The target is GlnR, an HTH-type transcriptional regulator from Bacillaceae.

Target sequence: MKSDIPRKQACFPIRVVMDMTSLSARQIRYYEEQGLIKPSRNEGNQRMFSLDDIEKFIEIKSLIKQGVNIAGVKAIFAARQEEEMNHKDY

Starting binder sequence: SEEEEELYSLPGYKMSPAMKKHIRKAKKLAKRFDKAGPDKEKVERKLLKAIRKANPAALEFKAEQKAEEEAQ

Computed backbone of the complex, before any changes:
């Protein structure tokens, strides 16, 4: 079993994510609205985030600190998705 | 504190003491990352490491293994 298996498991509530990323709830909702993060919902309709989501938040912060605007962040994430599709066999 | 217990004891989700420790470490590093200038890459790597160590499955497995060994 690889160390990254629970990376996609949505087990962190928004308050923990705010602590681990130093983001406000408004910032987290903004990135969700931009399509950069897609959290799951539990039975109580609360946002639940994975470790993969938390790492993405850190990457977003890092890109912004480098001077990349939100449109540039979207383009970078979109390019990664397109690159993944190109690695598939016929 | 009572607020921390509520946050970390949400229904259907429990955190071990070790997991809570790594989350607190990540919290401190995240604030350092906000203020980081030339050392931001180093702080980012430490932050990601702390986040990865807060892995519920890996931490829960280690705690279960230790308890089993002490029971012998």
């Amino acid at each position: 079993m690889k160390s990254d298996i629970p990376r996609k498991q949505a087990c962190f509530p928004i308050r923990v994510v705010m602590d681990m990323t130093s983001l406000s709830a408004r910032q987290i909702r903004y990135y969700e609205e931009q399509g950069l993060i897609k959290p799951s919902r539990n039975e109580g309709n609360q946002r639940m985030f994975s470790l993969d989501d938390i790492e993405k938040f850190i990457e977003i912060k890092s890109l912004i600190k480098q001077g990349v605007n939100i449109a540039g962040v979207k383009a970078i994430f979109a390019a990664r998705q397109e690159e993944e599709m190109n690695h598939k066999d016929y | 504190s009572e607020e921390e217990e509520e946050l970390y004891s949400l229904p259907g989700y429990k955190m071990s003491p070790a997991m809570k420790k790594h989350i607190r470490k990540a919290k401190k590093l995240a604030k350092r990352f906000d203020k980081a200038g030339p050392d931001k890459e180093k702080v980012e790597r430490k932050l990601l490491k702390a986040i990865r160590k807060a892995n519920p499955a890996a931490l829960e497995f280690k705690a279960e293994q230790k308890a089993e060994e002490e029971a012998q």

All structures and outcomes described here are computed predictions, and none has been checked by experiment.

## Mutant 1: positions 10 and 55

Changing binder leucine 10 to proline and asparagine 55 to histidine gives a better predicted binder than the start. Loop residue 10, previously without a stable contact, now lies against the target's Pro13, Gln46 and Met48. Asn55, in helix 3, packed only against target Leu51, whereas the histidine ring also reaches Ile5, Pro6, Cys11 and Phe12. The pose shifts, so neither replacement can be credited alone. Both are carried forward.

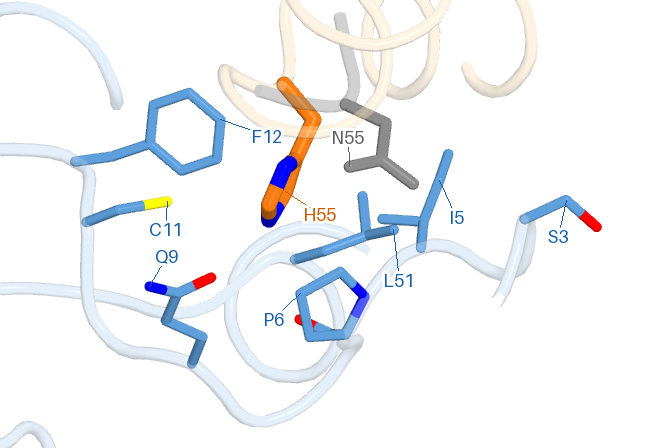
Asparagine 55 to histidine near target Ile5, Pro6, Cys11, Phe12 and Leu51, with the old side chain gray, the new one orange and target residues blue. The close-ups each come from a single predicted structure, whose polar contacts are dashed; the text goes by what most predictions agree on, which may be fewer bonds.

## Mutant 2: positions 31 and 54

With lysine 31 to asparagine and alanine 54 to tryptophan, the mutant ranks far below the best design so far. Asn31 gains a hydrogen bond to target Ser22, and Trp54 presses on the target's Phe12 and Met20, which alanine only grazed. The added contacts do not explain the loss, though the bulky ring may crowd the interface.

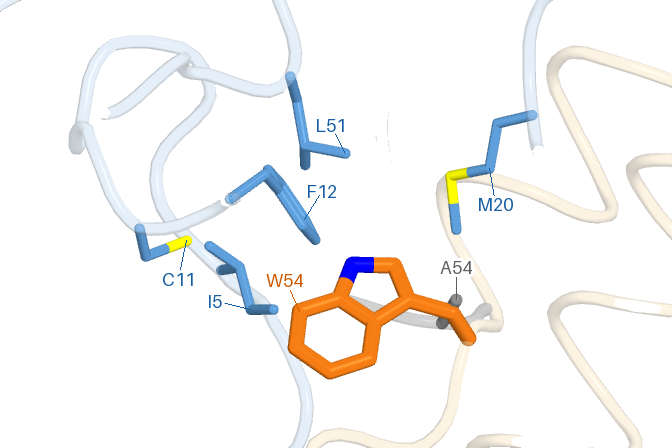
Alanine 54 to tryptophan beside target Phe12 and Met20.

## Mutant 3: positions 7 and 33

Replacing leucine 7 with isoleucine and phenylalanine 33 with tyrosine leaves predicted affinity essentially unchanged. Residue 7 moves from target Met18 to Arg15. In helix 2, Tyr33 keeps the packing and backbone hydrogen bond with target Lys65 but leaves Lys61 and Ser62, suggesting that those contacts are dispensable. Neither replacement is kept.

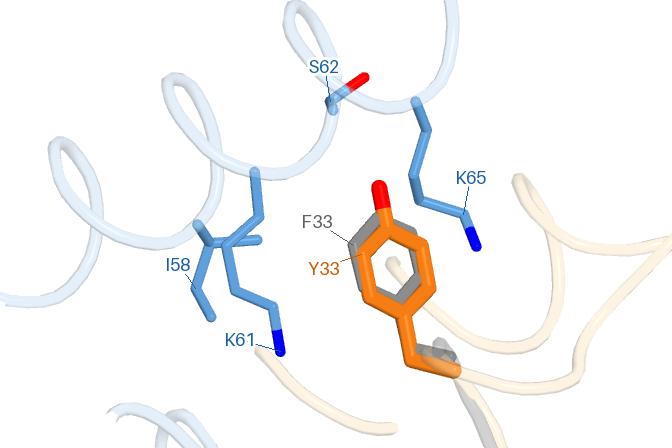
Phenylalanine 33 to tyrosine near target Lys61, Ser62 and Lys65.

## Mutant 4: positions 6 and 7

Glutamate 6 to arginine with leucine 7 to glutamine ranks about level with the best design so far, which stays in place. Helix 1 loses the salt bridges from Glu6 to the target's Arg29, Arg41 and Arg47, and the packing of Leu7 on target Met18. These contacts apparently contribute little, perhaps because exposed charges are already well solvated.

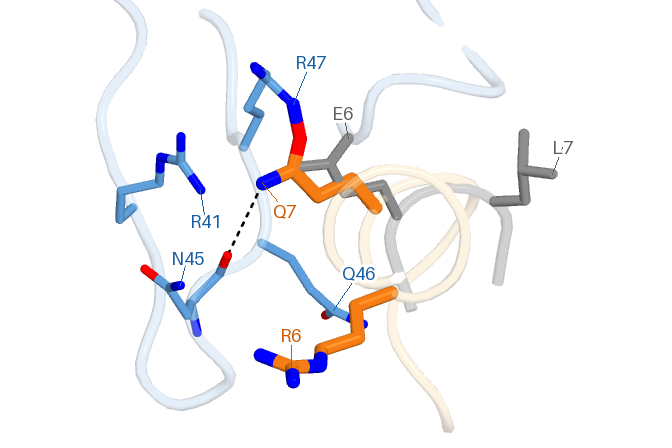
Glutamate 6 to arginine and leucine 7 to glutamine near target Arg41 and Arg47, with the old binder laid onto the new pose.

## Mutant 5: positions 2 and 26

A large predicted loss follows glutamate 2 to tryptophan and alanine 26 to glutamine. The mutant cannot be placed reliably on the target, so its contacts are unknown. Glu2 had no stable partner, while Ala26 in helix 2 sat against target Met20, where a longer side chain may not fit.

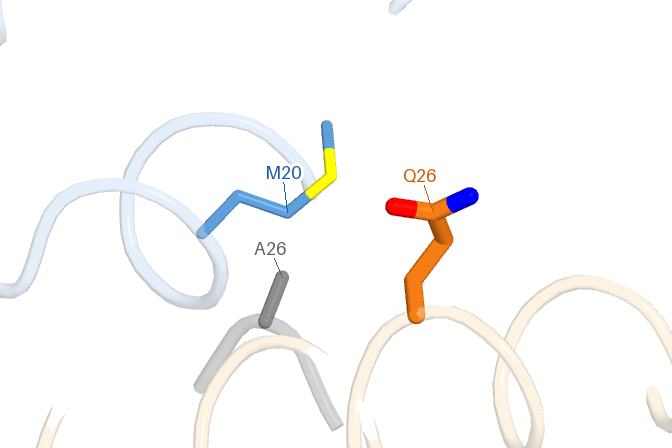
Alanine 26 to glutamine beside target Met20, with the mutant laid onto the earlier design's pose.

## Mutant 6: positions 7 and 9

Predicted affinity increases with leucine 7 to lysine and serine 9 to leucine. Lys7 gives up target Met18 and only brushes Arg15. In the loop, Leu9 packs on that arginine, which serine hardly reached; an arginine's hydrocarbon stem can suit a nonpolar partner. Binder Glu2 also gains salt bridges to target Arg29 and Arg47, and binder Glu5 meets target Ile14. This becomes the best design so far.

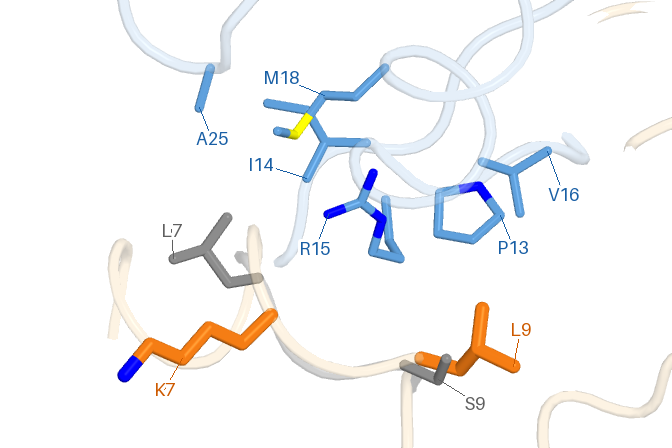
Leucine 7 to lysine and serine 9 to leucine near target Arg15 and Met18.

## Mutant 7: positions 40 and 54

Lysine 40 to leucine with alanine 54 to phenylalanine makes a much poorer predicted binder. Leu40 settles against target Lys65 and Phe54 against target Phe12 and Met20, all only lightly touched before. However, binder His55 loses the target's Cys11, Phe12 and Leu51. As with tryptophan, a ring at position 54 may displace useful packing nearby.

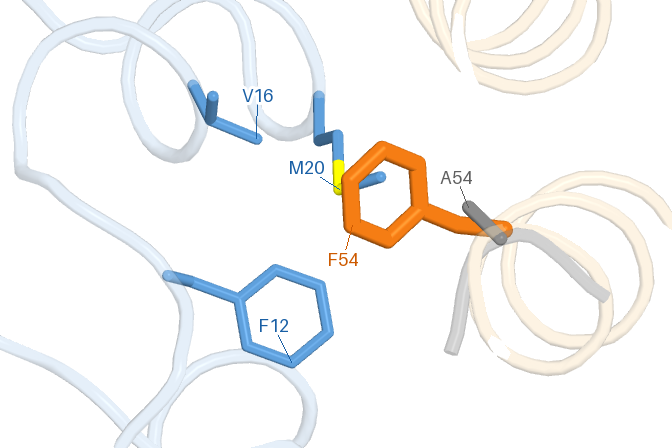
Alanine 54 to phenylalanine beside target Phe12, Val16 and Met20.

## Mutant 8: positions 7 and 9

The mutant carrying lysine 7 to glutamate and leucine 9 to asparagine ranks lower. Glu7 forms a salt bridge with target Arg15, but Asn9 no longer packs on it, and binder Glu5 loses target Ile14. Since position 7 has tolerated varied side chains, removing Leu9 is the likelier cause.

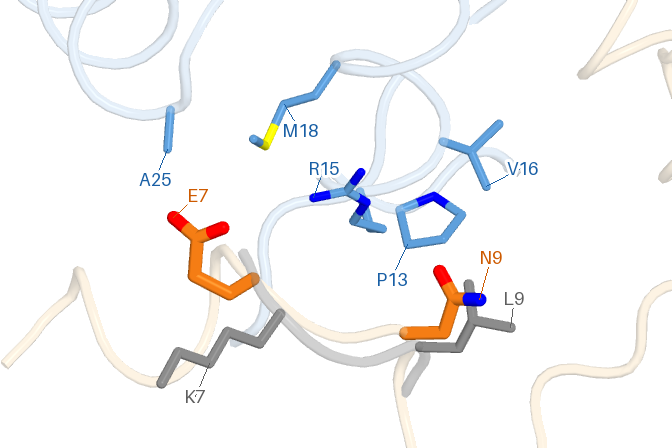
Lysine 7 to glutamate and leucine 9 to asparagine around target Arg15.

## Mutant 9: positions 5 and 55

Predicted affinity decreases sharply with glutamate 5 to phenylalanine and histidine 55 to isoleucine. The pose shifts, and residue 5 trades the target's Ile14, Gln46 and Arg47, including a salt bridge, for Phe12 and Val16. Ile55 retains only target Ile5, and its side chain cannot supply histidine's hydrogen bond to the target's Pro6 backbone. Either nonpolar replacement could be responsible.

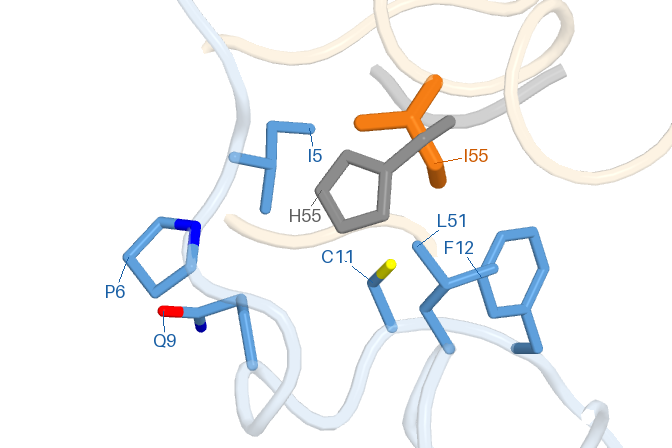
Histidine 55 to isoleucine near target Ile5, Pro6, Cys11, Phe12 and Leu51.

## Mutant 10: positions 2 and 36

Glutamate 2 to glutamine and alanine 36 to lysine bring no clear predicted change and are not kept. Gln2 still rests on target Arg29 but cannot form salt bridges to it or Arg47. Loop residue 36 loses its backbone hydrogen bond to target Lys65. Neither interaction appears essential.

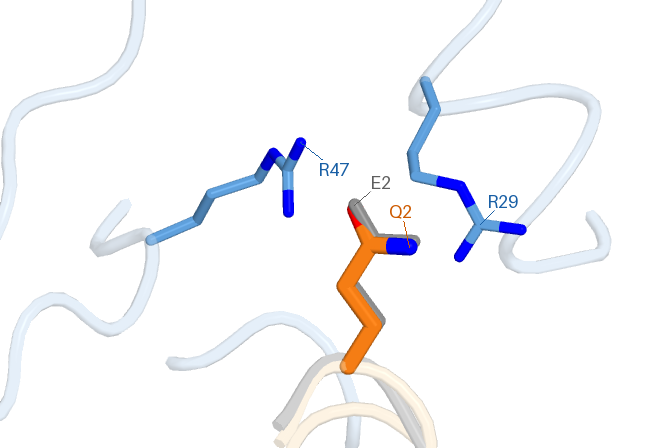
Glutamate 2 to glutamine near target Arg29 and Arg47.

## Mutant 11: positions 10 and 19

Together, proline 10 to valine and methionine 19 to lysine rank far worse. Val10 contacts target Cys11 instead of Pro13 and Gln46, while Lys19 loses methionine's packing on target Phe12. Binder Glu2 and Glu5 also lose contacts, suggesting that proline's rigidity helps position helix 1, although the new charge at 19 may contribute.

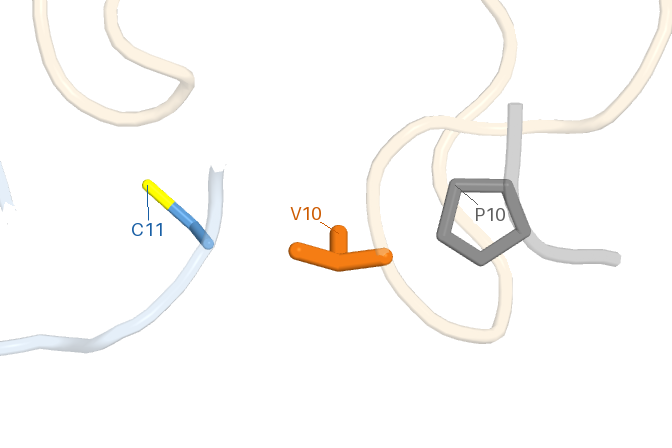
Proline 10 to valine beside target Cys11, with the old binder laid onto the new pose.

## Mutant 12: positions 56 and 62

Proline 56 to valine and lysine 62 to glutamine yield a predicted gain. Residue 56 moves from the target's Cys11 and Phe12 to Ile5, and binder Ala58 takes over the vacated contacts. Gln62 skims target Gln9, Ala10 and Cys11, where lysine had no stable contact. Removing a proline may let helix 3 sit more favorably, though neither replacement is tested alone. Both join the best design so far.

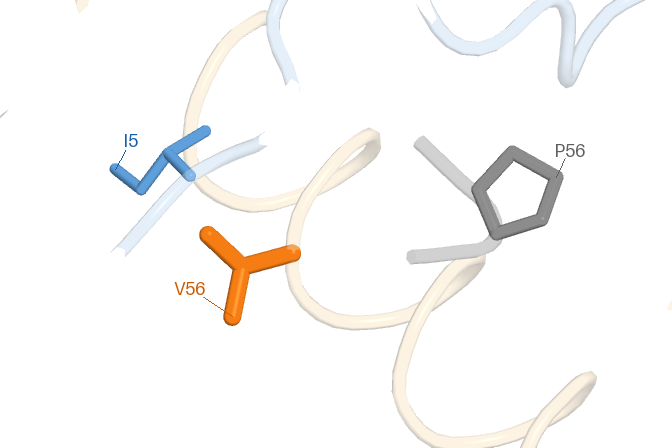
Proline 56 to valine beside target Ile5, with the old binder laid onto the new pose.

## Mutant 13: positions 20 and 62

The ranking holds steady with lysine 20 to arginine and glutamine 62 to isoleucine. Residue 20 stays clear of the target, and Ile62, like glutamine, only grazes target Gln9 and Cys11. Both positions seem peripheral, and neither replacement is adopted.

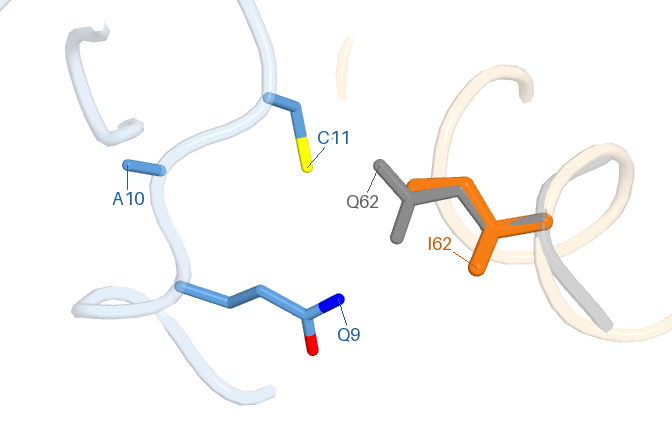
Glutamine 62 to isoleucine near target Gln9, Ala10 and Cys11.

## Mutant 14: positions 30 and 55

Alanine 30 to aspartate with histidine 55 to tryptophan ranks much lower. Asp30 loses alanine's packing on the target's Thr21 and Ser22, possibly because a carboxylate is costly to bury. Trp55 contacts target Ile5 and Leu51 but loses Gln9, Cys11 and the hydrogen bond to the Pro6 backbone. Both sites are disturbed, so their effects cannot be separated.

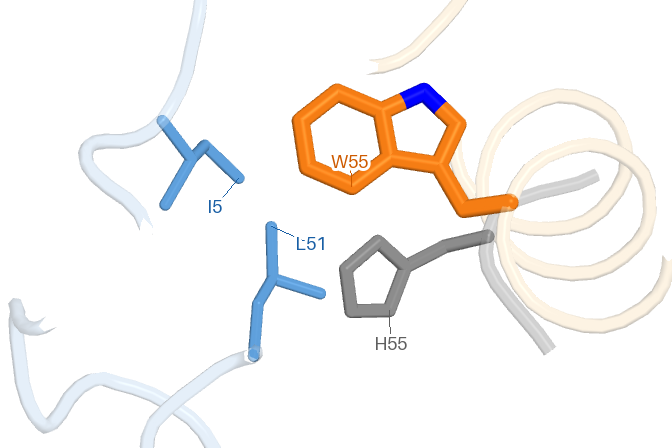
Histidine 55 to tryptophan near target Ile5 and Leu51, with the old binder laid onto the new pose.

## Mutant 15: positions 19 and 51

Predicted affinity is similar after methionine 19 to valine and isoleucine 51 to valine. Residue 19 remains at the fringe of target Phe12. Val51 keeps the target's Met20 and Ile54 but loses Ile58, so this hydrophobic patch seems to accept a slightly smaller side chain. The best design so far is retained.

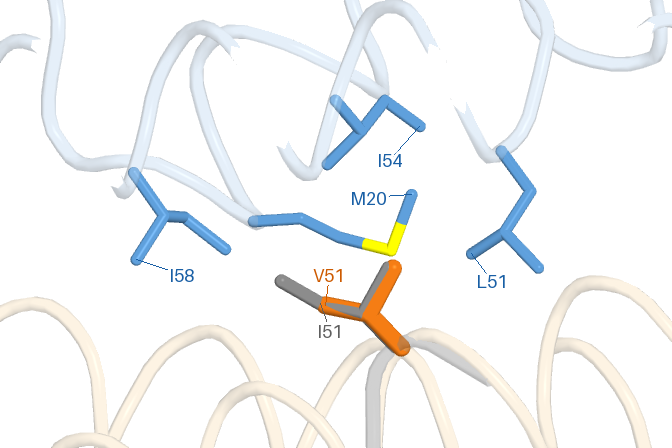
Isoleucine 51 to valine among target Met20, Ile54 and Ile58.

## Mutant 16: positions 30 and 62

Alanine 30 to arginine and glutamine 62 to glutamate produce a poorer predicted binder. Arg30 keeps the target's Thr21 and Ser22, adds Met20 and hydrogen bonds to the Asp19 backbone, while Glu62 hydrogen bonds to target Gln9. Binder Phe33 loses some packing, and binder Lys40 approaches the like-charged target Lys65. The long arginine may disturb how helix 2 sits.

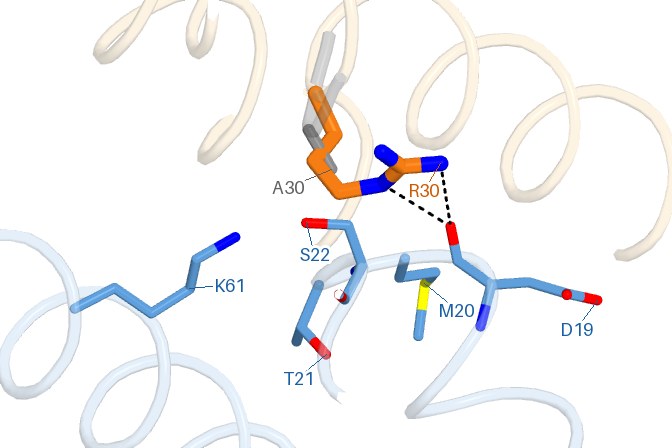
Alanine 30 to arginine near target Asp19, Met20, Thr21 and Ser22.

## Mutant 17: positions 26 and 31

With alanine 26 to arginine and lysine 31 to phenylalanine, predicted affinity decreases steeply. Arg26 still meets target Met20, but Phe31 loses lysine's light contact with target Ser22, and binder Ala30 also leaves that serine. As in the glutamine mutant, added bulk at position 26 may hold helix 2 away from the target.

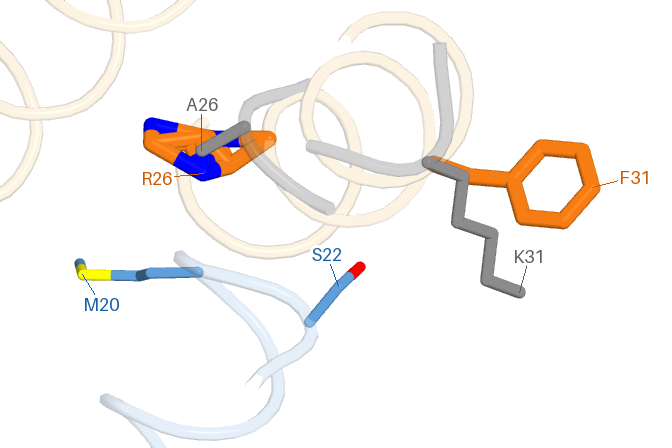
Alanine 26 to arginine and lysine 31 to phenylalanine near target Met20 and Ser22.

## Mutant 18: positions 27 and 30

Lysine 27 to proline with alanine 30 to leucine ranks worse. Pro27 loses lysine's salt bridge to target Asp19 and may distort helix 2. Leu30 covers the same target residues as alanine, Thr21 and Ser22, so its bulk brings no new partner.

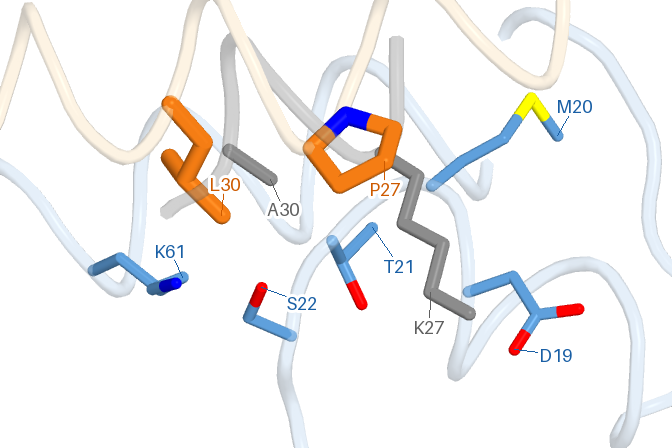
Lysine 27 to proline and alanine 30 to leucine near target Asp19, Thr21 and Ser22.

## Mutant 19: positions 30 and 44

Alanine 30 to serine and glutamate 44 to leucine make little predicted difference and are not kept. Ser30 stays against target Thr21 and hydrogen bonds to Ser22 and the Met20 backbone, while binder Asp34 loses its own bond to Ser22. Leu44 makes less contact with target Ile58 than glutamate did. A small side chain appears to suit position 30.

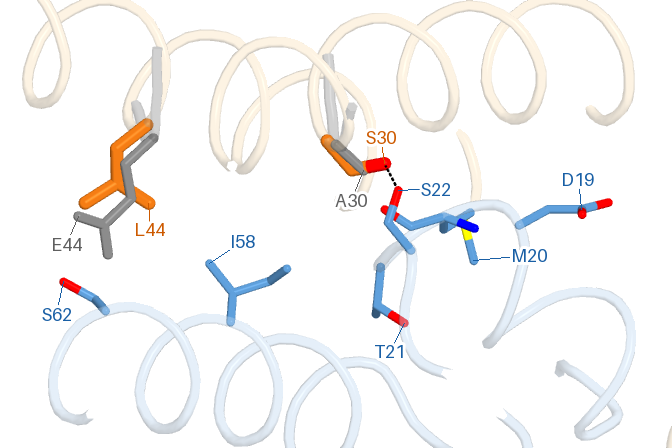
Alanine 30 to serine and glutamate 44 to leucine near target Met20, Thr21, Ser22 and Ile58.

## Final design and target preferences

Mutant 12 is the best overall. It carries Lys7, Leu9, Pro10, His55, Val56 and Gln62, ranks far above the start and has a confidently predicted interface.

Final binder sequence: SEEEEEKYLPPGYKMSPAMKKHIRKAKKLAKRFDKAGPDKEKVERKLLKAIRKAHVAALEFQAEQKAEEEAQ

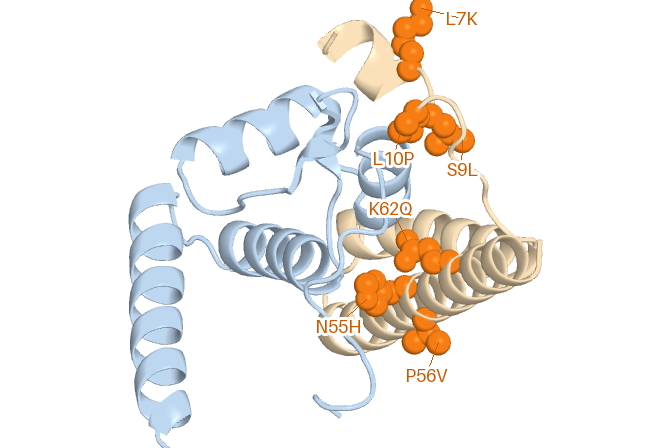
The final complex, with the target pale blue, the binder pale orange and side chains that differ from the start as orange spheres.

Because the replacements come in pairs, single-position preferences are inferences. The predictions favor Leu9 on the target's Arg15, a rigid Pro10 on its Pro13 and Gln46, and Glu5 beside its Arg47. In helix 3, they favor His55, which combines packing with a hydrogen bond to the target's Pro6 backbone, and Val56 against target Ile5. Nonpolar binder residues Ile23, Leu47, Leu48 and Ile51 cover the target's Val16, Met20, Ile54 and Ile58, with valine tolerated at 51.

Small side chains are favored where the helices approach closely: alanine at binder positions 26 and 54, facing target Met20, and alanine or serine at 30, facing target Thr21 and Ser22. The salt bridges from binder Glu2 and Glu6 appear less important. The predictions argue against larger side chains at 26, 30 and 54, against proline at 27 and against replacing His55 with a hydrophobic residue, even when a mutant gains new contacts.